The target was bacterial ribonuclease H: MKKIDVFTDGACKGNPGPGGWGVLLRMGPHEKEMSGRDPETTNNRMEMTAVIKALNALTEPCEVTLHTDSRYVIDGITKWVHGWKKKGWVNASKQPVRNADLWHDLIEAVARHRVQWEWVRGHSGHPENERVDQLASDAAQSAS

The starting nanobody, numbered sequentially along its chain, was: EVQLVESGGGLVQAGGSLRLSCVASGITLSDYGMAWYRQPPGNERDWVATIYGSSTDYADSVKGRFTVSRDNAKNTLYLQMNSLEPEDTATYYCWDSEDDIWGQGTLVTVSS

The predicted pose of the binder on its target:
């Protein structure tokens, strides 16, 4: 199983507002950057989209170390989705879980790979995270 | 409309304890992923703890010393901090993950 490092970030001007996502894929000496934009979105949706796009770009099952500064993504996919599945995707007030569409997409993307999550403190000087932050920010700026 | 107001910070000696509170309005805390972050002087915000339902998680640096909890009747999030160290000195913020909203922060200073 190929070993890949994935770095993701999302950005949004306003919340909601124009947004973008950025991805850096690294396998050994090889790197690939990806990005995209959305004219009306939220920061959390862009964070989730970056991860979904990154994992779906992999054409075979991989061992993935996924670096993100989003606690929302990490806590959701590793802990909260278990309860949501059992309860039919509603919260304690019986309202639909926010971003359930993307949570379903993320579950499917993660299931194709062996994913280890690495939380990275935002704006902490990690070069890869600065690169994906710039990709996401540039895309968000172009989406307005 | 969503507001988060932290309180309970102050000056405490190393080894001491504090309990921080975050009172929420405009949301029902039990429906949301909530978190505590801290910002040490001159540094970026750093994740401390997350709570959603009965699920909790902690940064390695605070595990075993800090406990996040909530009181749904008071719509209040708590952070119980025990065995405080000077490195715990920071402004502590509560965060609503769903709306991406922060409180104003409460300063904790741990003296040696």
């Amino acid at each position: 199983m190929k070993k890949i490092d994935v770095f993701t970030d999302g950005a949004c001007k306003g919340n909601p507002g124009p947004g973008g996502w950025g991805v850096l894929l690294r396998m050994g000496p090889h790197e690939k950057e990806m990005s995209g934009r959305d004219p009306e979105t939220t920061n959390n949706r862009m964070e989730m989209t970056a991860v979904i796009k990154a994992l779906n770009a992999l054409t075979e099952p991989c061992e993935v170390t996924l670096h993100t500064d989003s606690r929302y993504v990490i806590d959701g996919i590793t802990k909260w989705v278990h309860g949501w599945k059992k309860k039919g995707w509603v919260n304690a007030s019986k309202q639909p879980v926010r971003n359930a569409d993307l949570w379903h997409d993320l579950i499917e993307a993660v299931a194709r790979h062996r994913v280890q999550w690495e939380w990275v403190r935002g704006h902490s000087g990690h070069p890869e995270n600065e690169r994906v932050d710039q990709l996401a920010s540039d895309a968000a700026q172009s989406a307005s | 409309e969503v507001q988060l107001v932290e309180s309970g910070g102050g000056l405490v000696q190393a080894g001491g304890s504090l309990r921080l509170s975050c009172v929420a309005s405009g949301i029902t805390l039990s429906d949301y992923g909530m978190a505590w972050y801290r910002q040490p002087p001159g540094n970026e915000r750093d994740w401390v703890a997350t709570i959603y339902g009965s699920s909790t998680d902690y940064a390695d640096s605070v595990k075993g010393r800090f406990t996040v909890s909530r009181d749904n009747a008071k719509n209040t999030l708590y952070l119980q901090m025990n065995s405080l160290e000077p490195e715990d000195t920071a402004t502590y913020y509560c965060w609503d993950s769903e709306d991406d909203i922060w409180g104003q922060g409460t300063l904790v200073t741990v003296s040696s």

All structures here were computed, and every verdict on binding is a prediction from a modelled interface rather than a measurement.

## Variant 1: Ser30 and Tyr52

With asparagine in place of Ser30 in CDR1 and arginine in place of Tyr52 in CDR2, the nanobody scored far below the starting design, which remained the parent sequence. Tyr52 had rested against the target's Trp80 and Trp84 and hydrogen-bonded to Trp84, whereas Ser30 only grazed target Ala92. The variant could not be placed reliably. Losing an aromatic ring beside two tryptophans seemed the likelier cause, but neither swap was tested alone.

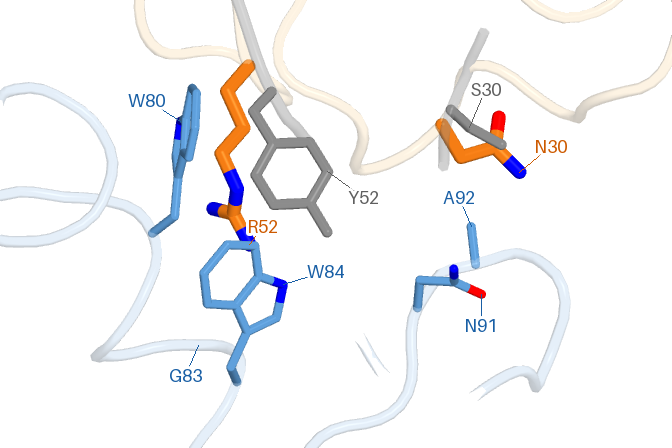
Arginine in place of Tyr52 and asparagine in place of Ser30, with old side chains gray, new ones orange, and target Trp80, Gly83, Trp84, Asn91 and Ala92 blue. Each close-up shows one of several predicted models, with close polar atoms joined by dashes; a bond that most other predictions lack is treated as absent in the text.

## Variant 2: Asp57 and Asp100

Proline in place of Asp57 in CDR2, together with phenylalanine in place of Asp100 in CDR3, made predicted binding much weaker. Although close to the target's acidic Asp75, Asp57 had formed salt bridges with its Arg71 and Lys79. Asp100 merely brushed target Asn15 and Asn43. No dependable complex emerged, perhaps because proline removed the charge and constrained the backbone, though the phenylalanine may have contributed.

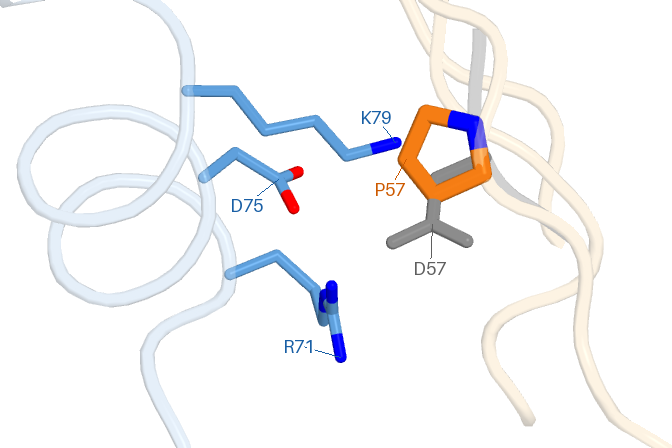
Proline in place of Asp57, overlaid on the earlier pose beside target Arg71, Asp75 and Lys79.

## Variant 3: Thr28

Isoleucine in place of Thr28 in CDR1 scored above the parent sequence and was carried forward. The swap kept a branched side chain while making it more hydrophobic. Both residues made only marginal contact with target Ser93, so the contacts did not explain the gain.

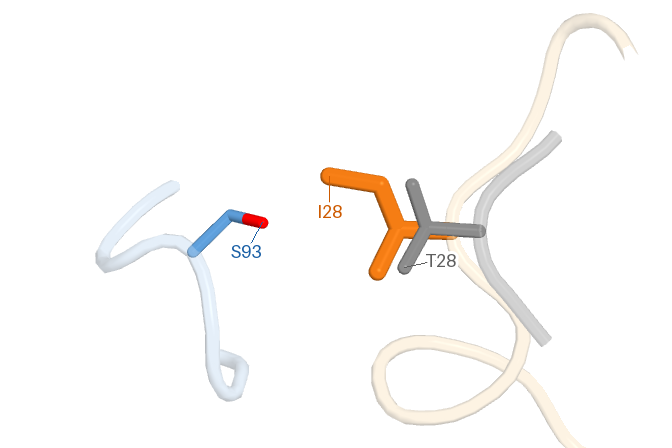
Isoleucine in place of Thr28, near target Ser93.

## Variant 4: Asp31 and Ser55

Predicted binding was weaker with glutamate in place of Asp31 in CDR1 and lysine in place of Ser55 in CDR2. Asp31 had fitted against a target loop, touching Asn91 and hydrogen-bonding to Ser93 and the backbone of Ala92 and Ser93. In the shifted pose, the longer glutamate only skimmed target Lys87. Ser55 had lightly touched target Lys79 and Trp80, while the lysine found no stable partner. The binder's Tyr32 also lost its hold on target Arg98. Either swap could have caused the shift.

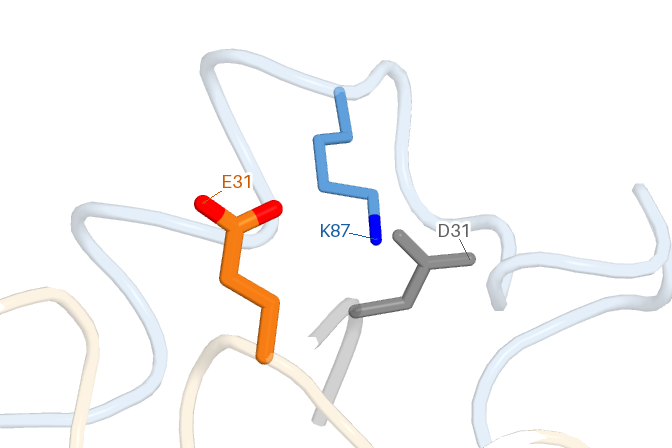
Glutamate in place of Asp31 near target Lys87, with the old binder overlaid on the new pose.

## Variant 5: Thr56

The variant with glutamate in place of Thr56 in CDR2 scored below the parent sequence. The backbone of Thr56 had hydrogen-bonded to target Lys79, but glutamate made no lasting contact despite its complementary charge. Farther away, the binder's Asp31 lost contacts with target Asn91 and Ser93 while gaining one with Ala92. The branched threonine may have helped hold the backbone in position.

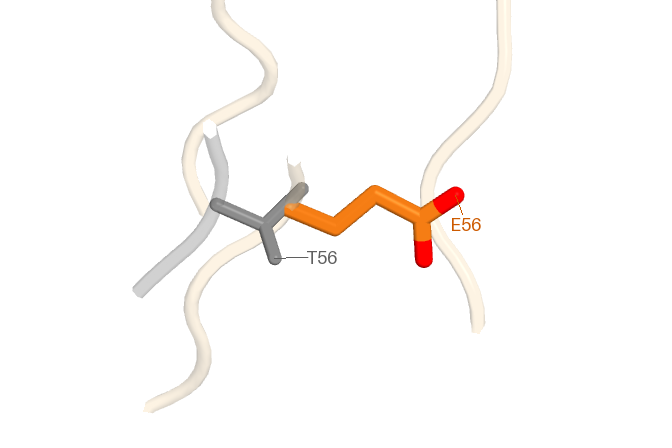
Glutamate in place of Thr56, with no target residue close enough to draw.

## Variant 6: Asp31 and Tyr52

Tyrosine in place of Asp31 and leucine in place of Tyr52 gave far weaker predicted binding. The pair removed both the carboxylate at the target's Ala92 and Ser93 and the aromatic ring against its Trp80 and Trp84. Leucine is hydrophobic but lacks tyrosine's flat face and hydroxyl. The modelled arrangement was unreliable, and the effects of the two swaps could not be separated.

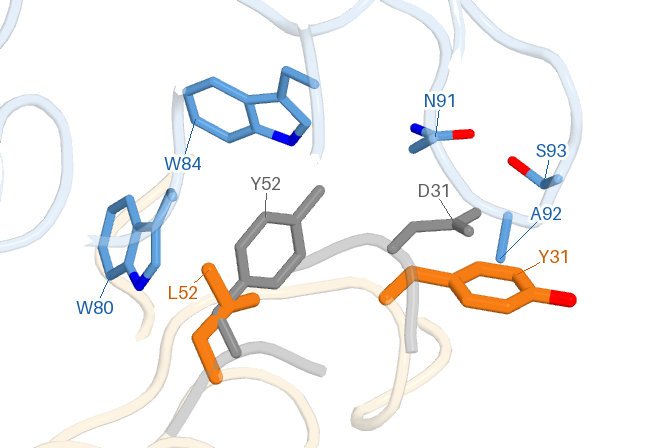
Tyrosine in place of Asp31 and leucine in place of Tyr52, with target Trp80, Trp84, Asn91, Ala92 and Ser93.

## Variant 7: Asp31

On its own, tyrosine in place of Asp31 also scored far below the parent sequence. Again there was no trustworthy pose, so this swap was damaging even with Tyr52 intact. A bulky ring probably could not reproduce the short aspartate's hydrogen bonds to the target loop.

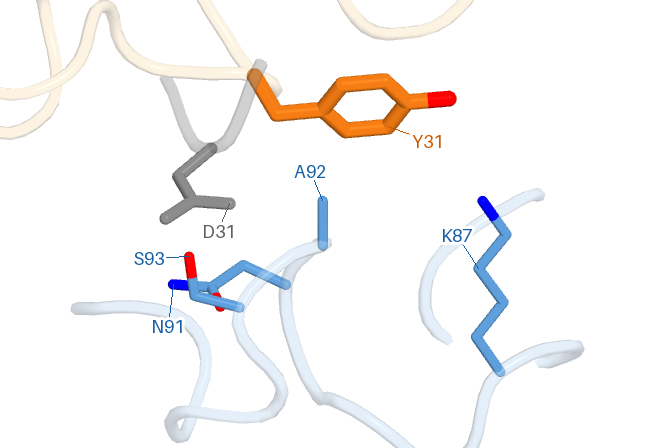
Tyrosine in place of Asp31, overlaid on the earlier pose near target Lys87, Asn91, Ala92 and Ser93.

## Variant 8: Ser54

Predicted binding became much weaker with glycine in place of Ser54 in CDR2. Neither residue had a consistent target contact, yet the binder moved, and its Asp31 lost packing against target Asn91 and hydrogen bonds to Ser93. Glycine allows more backbone freedom, so a looser or reshaped CDR2 was a plausible explanation.

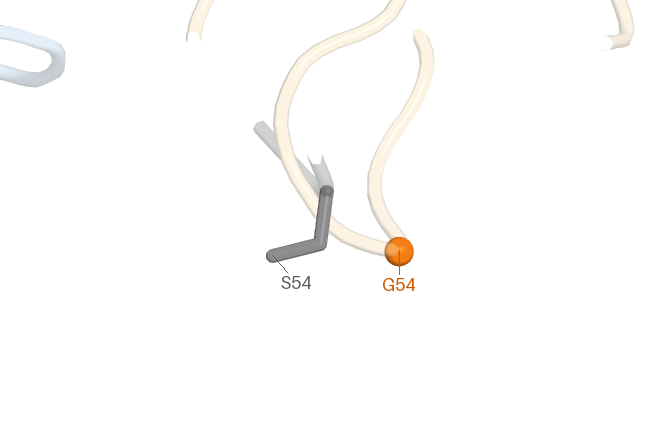
Glycine in place of Ser54, with no target residue near enough to show.

## Variant 9: Leu29 and Tyr32

Isoleucine in place of Leu29 and arginine in place of Tyr32, both in CDR1, scored far above the parent sequence. Both joined Ile28 in the new parent sequence.

Position 29 had no steady partner on the target before or after. Tyr32 had packed against and hydrogen-bonded to target Arg98, whereas Arg32 put a like charge near it, which is normally unfavorable. However, the binder's Glu98 gained a salt bridge to that same arginine, while Asp31 lost its packing against target Ser93 but kept its hydrogen bonds. The new salt bridge may have helped, but the contacts explained the large gain only partly, and neither swap could be credited alone.

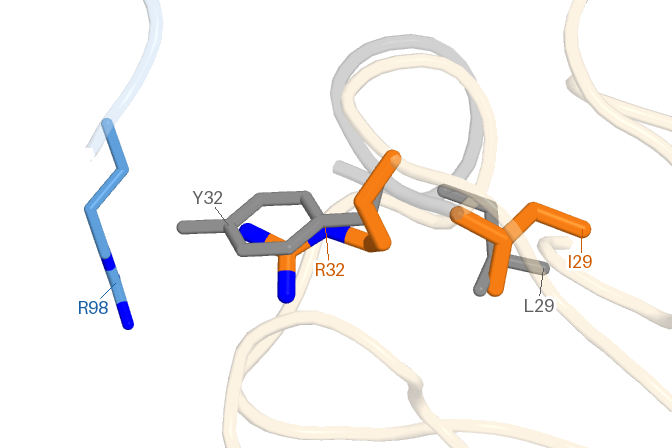
Arginine in place of Tyr32 and isoleucine in place of Leu29, with target Arg98.

## Variant 10: Tyr52 and Asp99

Against the new parent sequence, valine in place of Tyr52 plus glycine in place of Asp99 in CDR3 left predicted binding far weaker. Tyr52 had engaged target Trp80 and Trp84, and Asp99 had formed a salt bridge with target Arg98. The variant had no convincing pose. Valine was probably too small to cover the tryptophans, and glycine offered no charge, so either loss could have mattered.

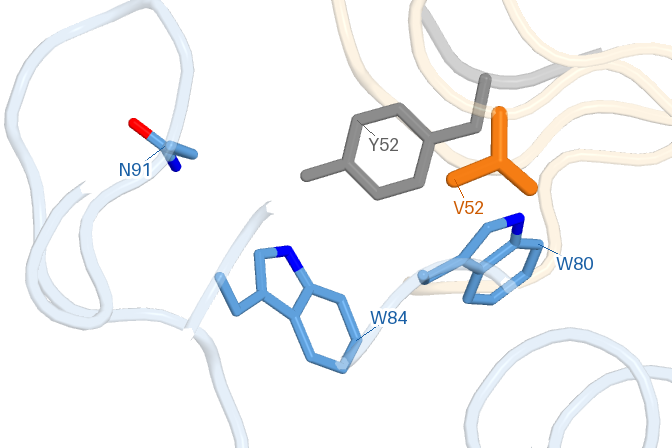
Valine in place of Tyr52, overlaid on the earlier pose beside target Trp80, Trp84 and Asn91.

## Variant 11: Gly33

Phenylalanine in place of Gly33 in CDR1 scored far below the parent sequence. Glycine had scarcely reached target Trp80, while the ring pressed against the target's Arg71, Tyr72 and Trp80, and binder Asp57 gained a salt bridge to Arg71. Meanwhile, binder Trp95 lost its packing against Arg71, and Asp31 lost its hydrogen bond to the backbone of target Ala92. The added bulk apparently displaced contacts worth more than those it made.

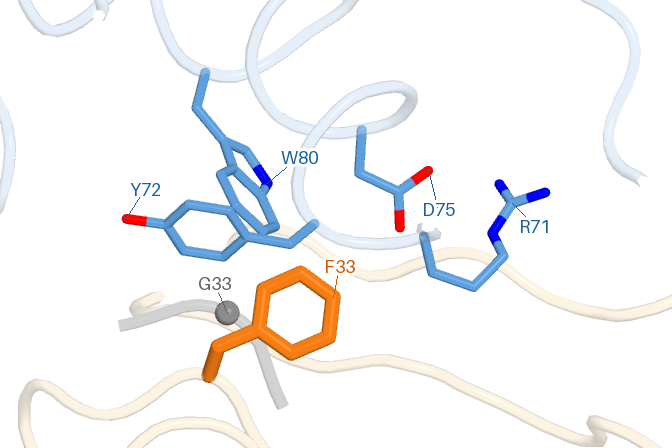
Phenylalanine in place of Gly33, among target Arg71, Tyr72, Asp75 and Trp80.

## Variant 12: Gly33 again

With leucine in place of Gly33, predicted binding was likewise much weaker. Leucine lay against target Trp80 and Trp84, but the whole pose moved. Binder Tyr37 picked up a hydrogen bond to target Asp75, while Asp31 lost its bonds to the backbone of target Ala92 and Ser93. Together, the two swaps at this position suggested that the preferred pose had little room for a large side chain.

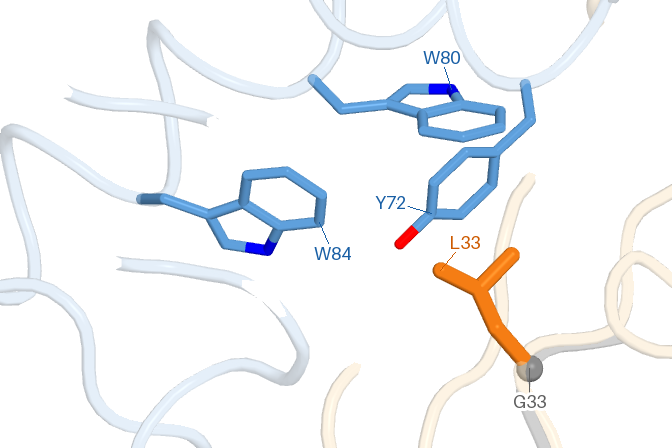
Leucine in place of Gly33 near target Tyr72, Trp80 and Trp84, with the old binder overlaid on the new pose.

## Variant 13: Thr50 and Asp100

A variant combining alanine in place of Thr50 in CDR2 with asparagine in place of Asp100 scored far below the parent sequence. Thr50 had sat against target Asp75 and hydrogen-bonded to it, which alanine's methyl group cannot do. Asp100 had only glancing contacts with target Asn15 and Asn43, though its charge might still have mattered. With two swaps and an uncertain pose, the cause stayed unresolved.

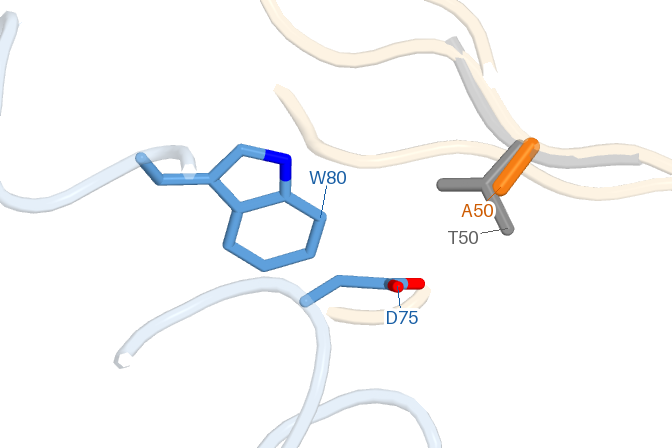
Alanine in place of Thr50, overlaid on the earlier pose beside target Asp75 and Trp80.

## Variant 14: Glu98

Aspartate in place of Glu98 in CDR3 scored about level with the parent sequence, which kept its glutamate. The shorter residue still lay against target Arg98 but exchanged the salt bridge for a hydrogen bond from its own backbone. That bond and the retained negative charge may have compensated.

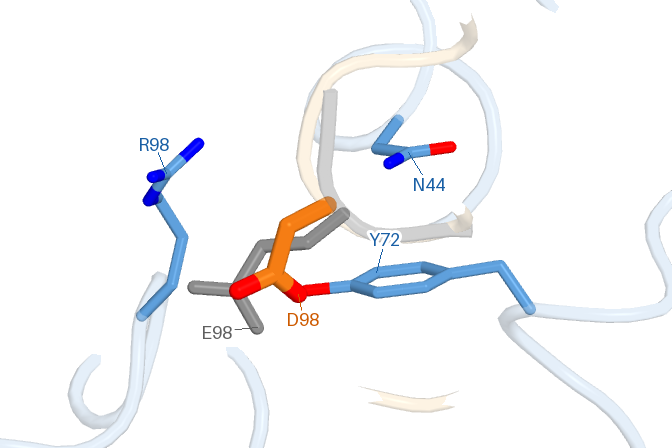
Aspartate in place of the binder's Glu98, with target Asn44, Tyr72 and Arg98.

## Variant 15: Asp31 and Asp100

Histidine in place of Asp31 and arginine in place of Asp100 made predicted binding far weaker. The binder could not be positioned with confidence. Losing Asp31's hydrogen bonds to target Ala92 and Ser93 would fit the earlier results, although reversing the charge near target Asn15 and Asn43 could also have hurt.

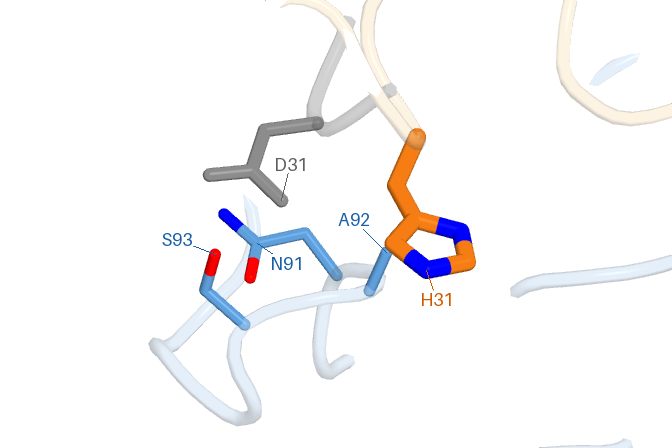
Histidine in place of Asp31, overlaid on the earlier pose near target Asn91, Ala92 and Ser93.

## What the predictions favored

The best design was variant 9, which scored far above the start and carried isoleucine in place of Thr28, isoleucine in place of Leu29 and arginine in place of Tyr32.

Its sequence was: EVQLVESGGGLVQAGGSLRLSCVASGIIISDRGMAWYRQPPGNERDWVATIYGSSTDYADSVKGRFTVSRDNAKNTLYLQMNSLEPEDTATYYCWDSEDDIWGQGTLVTVSS

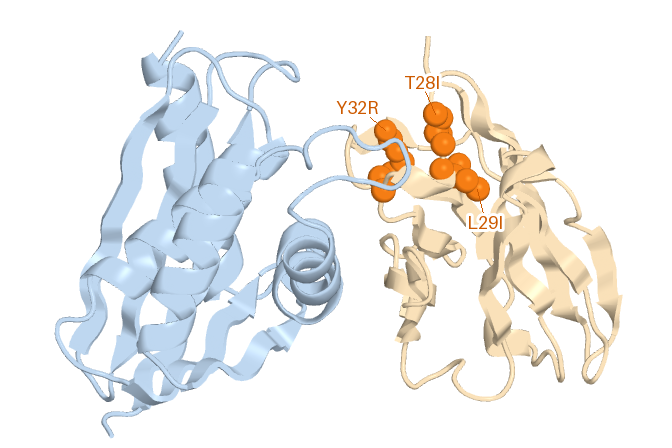
The final complex, with the target pale blue, the binder pale orange and the side chains that differ from the start as orange spheres.

The predictions favored a short, hydrogen-bonding acid at binder position 31, facing the target loop from Asn91 to Ser93. They also favored acids opposite the target's basic residues: Asp46 at Arg121, Asp57 at Lys79, and Asp99 plus either glutamate or aspartate at position 98 against Arg98.

Binder aromatics supplied much of the packing, with Tyr52 on target Trp80 and Trp84, Trp47 on Arg71 and Trp119, and Trp95 on Arg71 and Tyr72. Thr50 offered a hydroxyl to target Asp75. Support for several of these roles was indirect, since positions 50, 52, 57 and 99 changed only in paired swaps, and 46, 47 and 95 never changed.

The gains all came from CDR1 swaps that left Asp31 and Gly33 intact. The predictions argued against bulk at either of those positions, even when it added contacts, and against glycine at 54 or glutamate at 56, where the original residues may have maintained the shape of CDR2.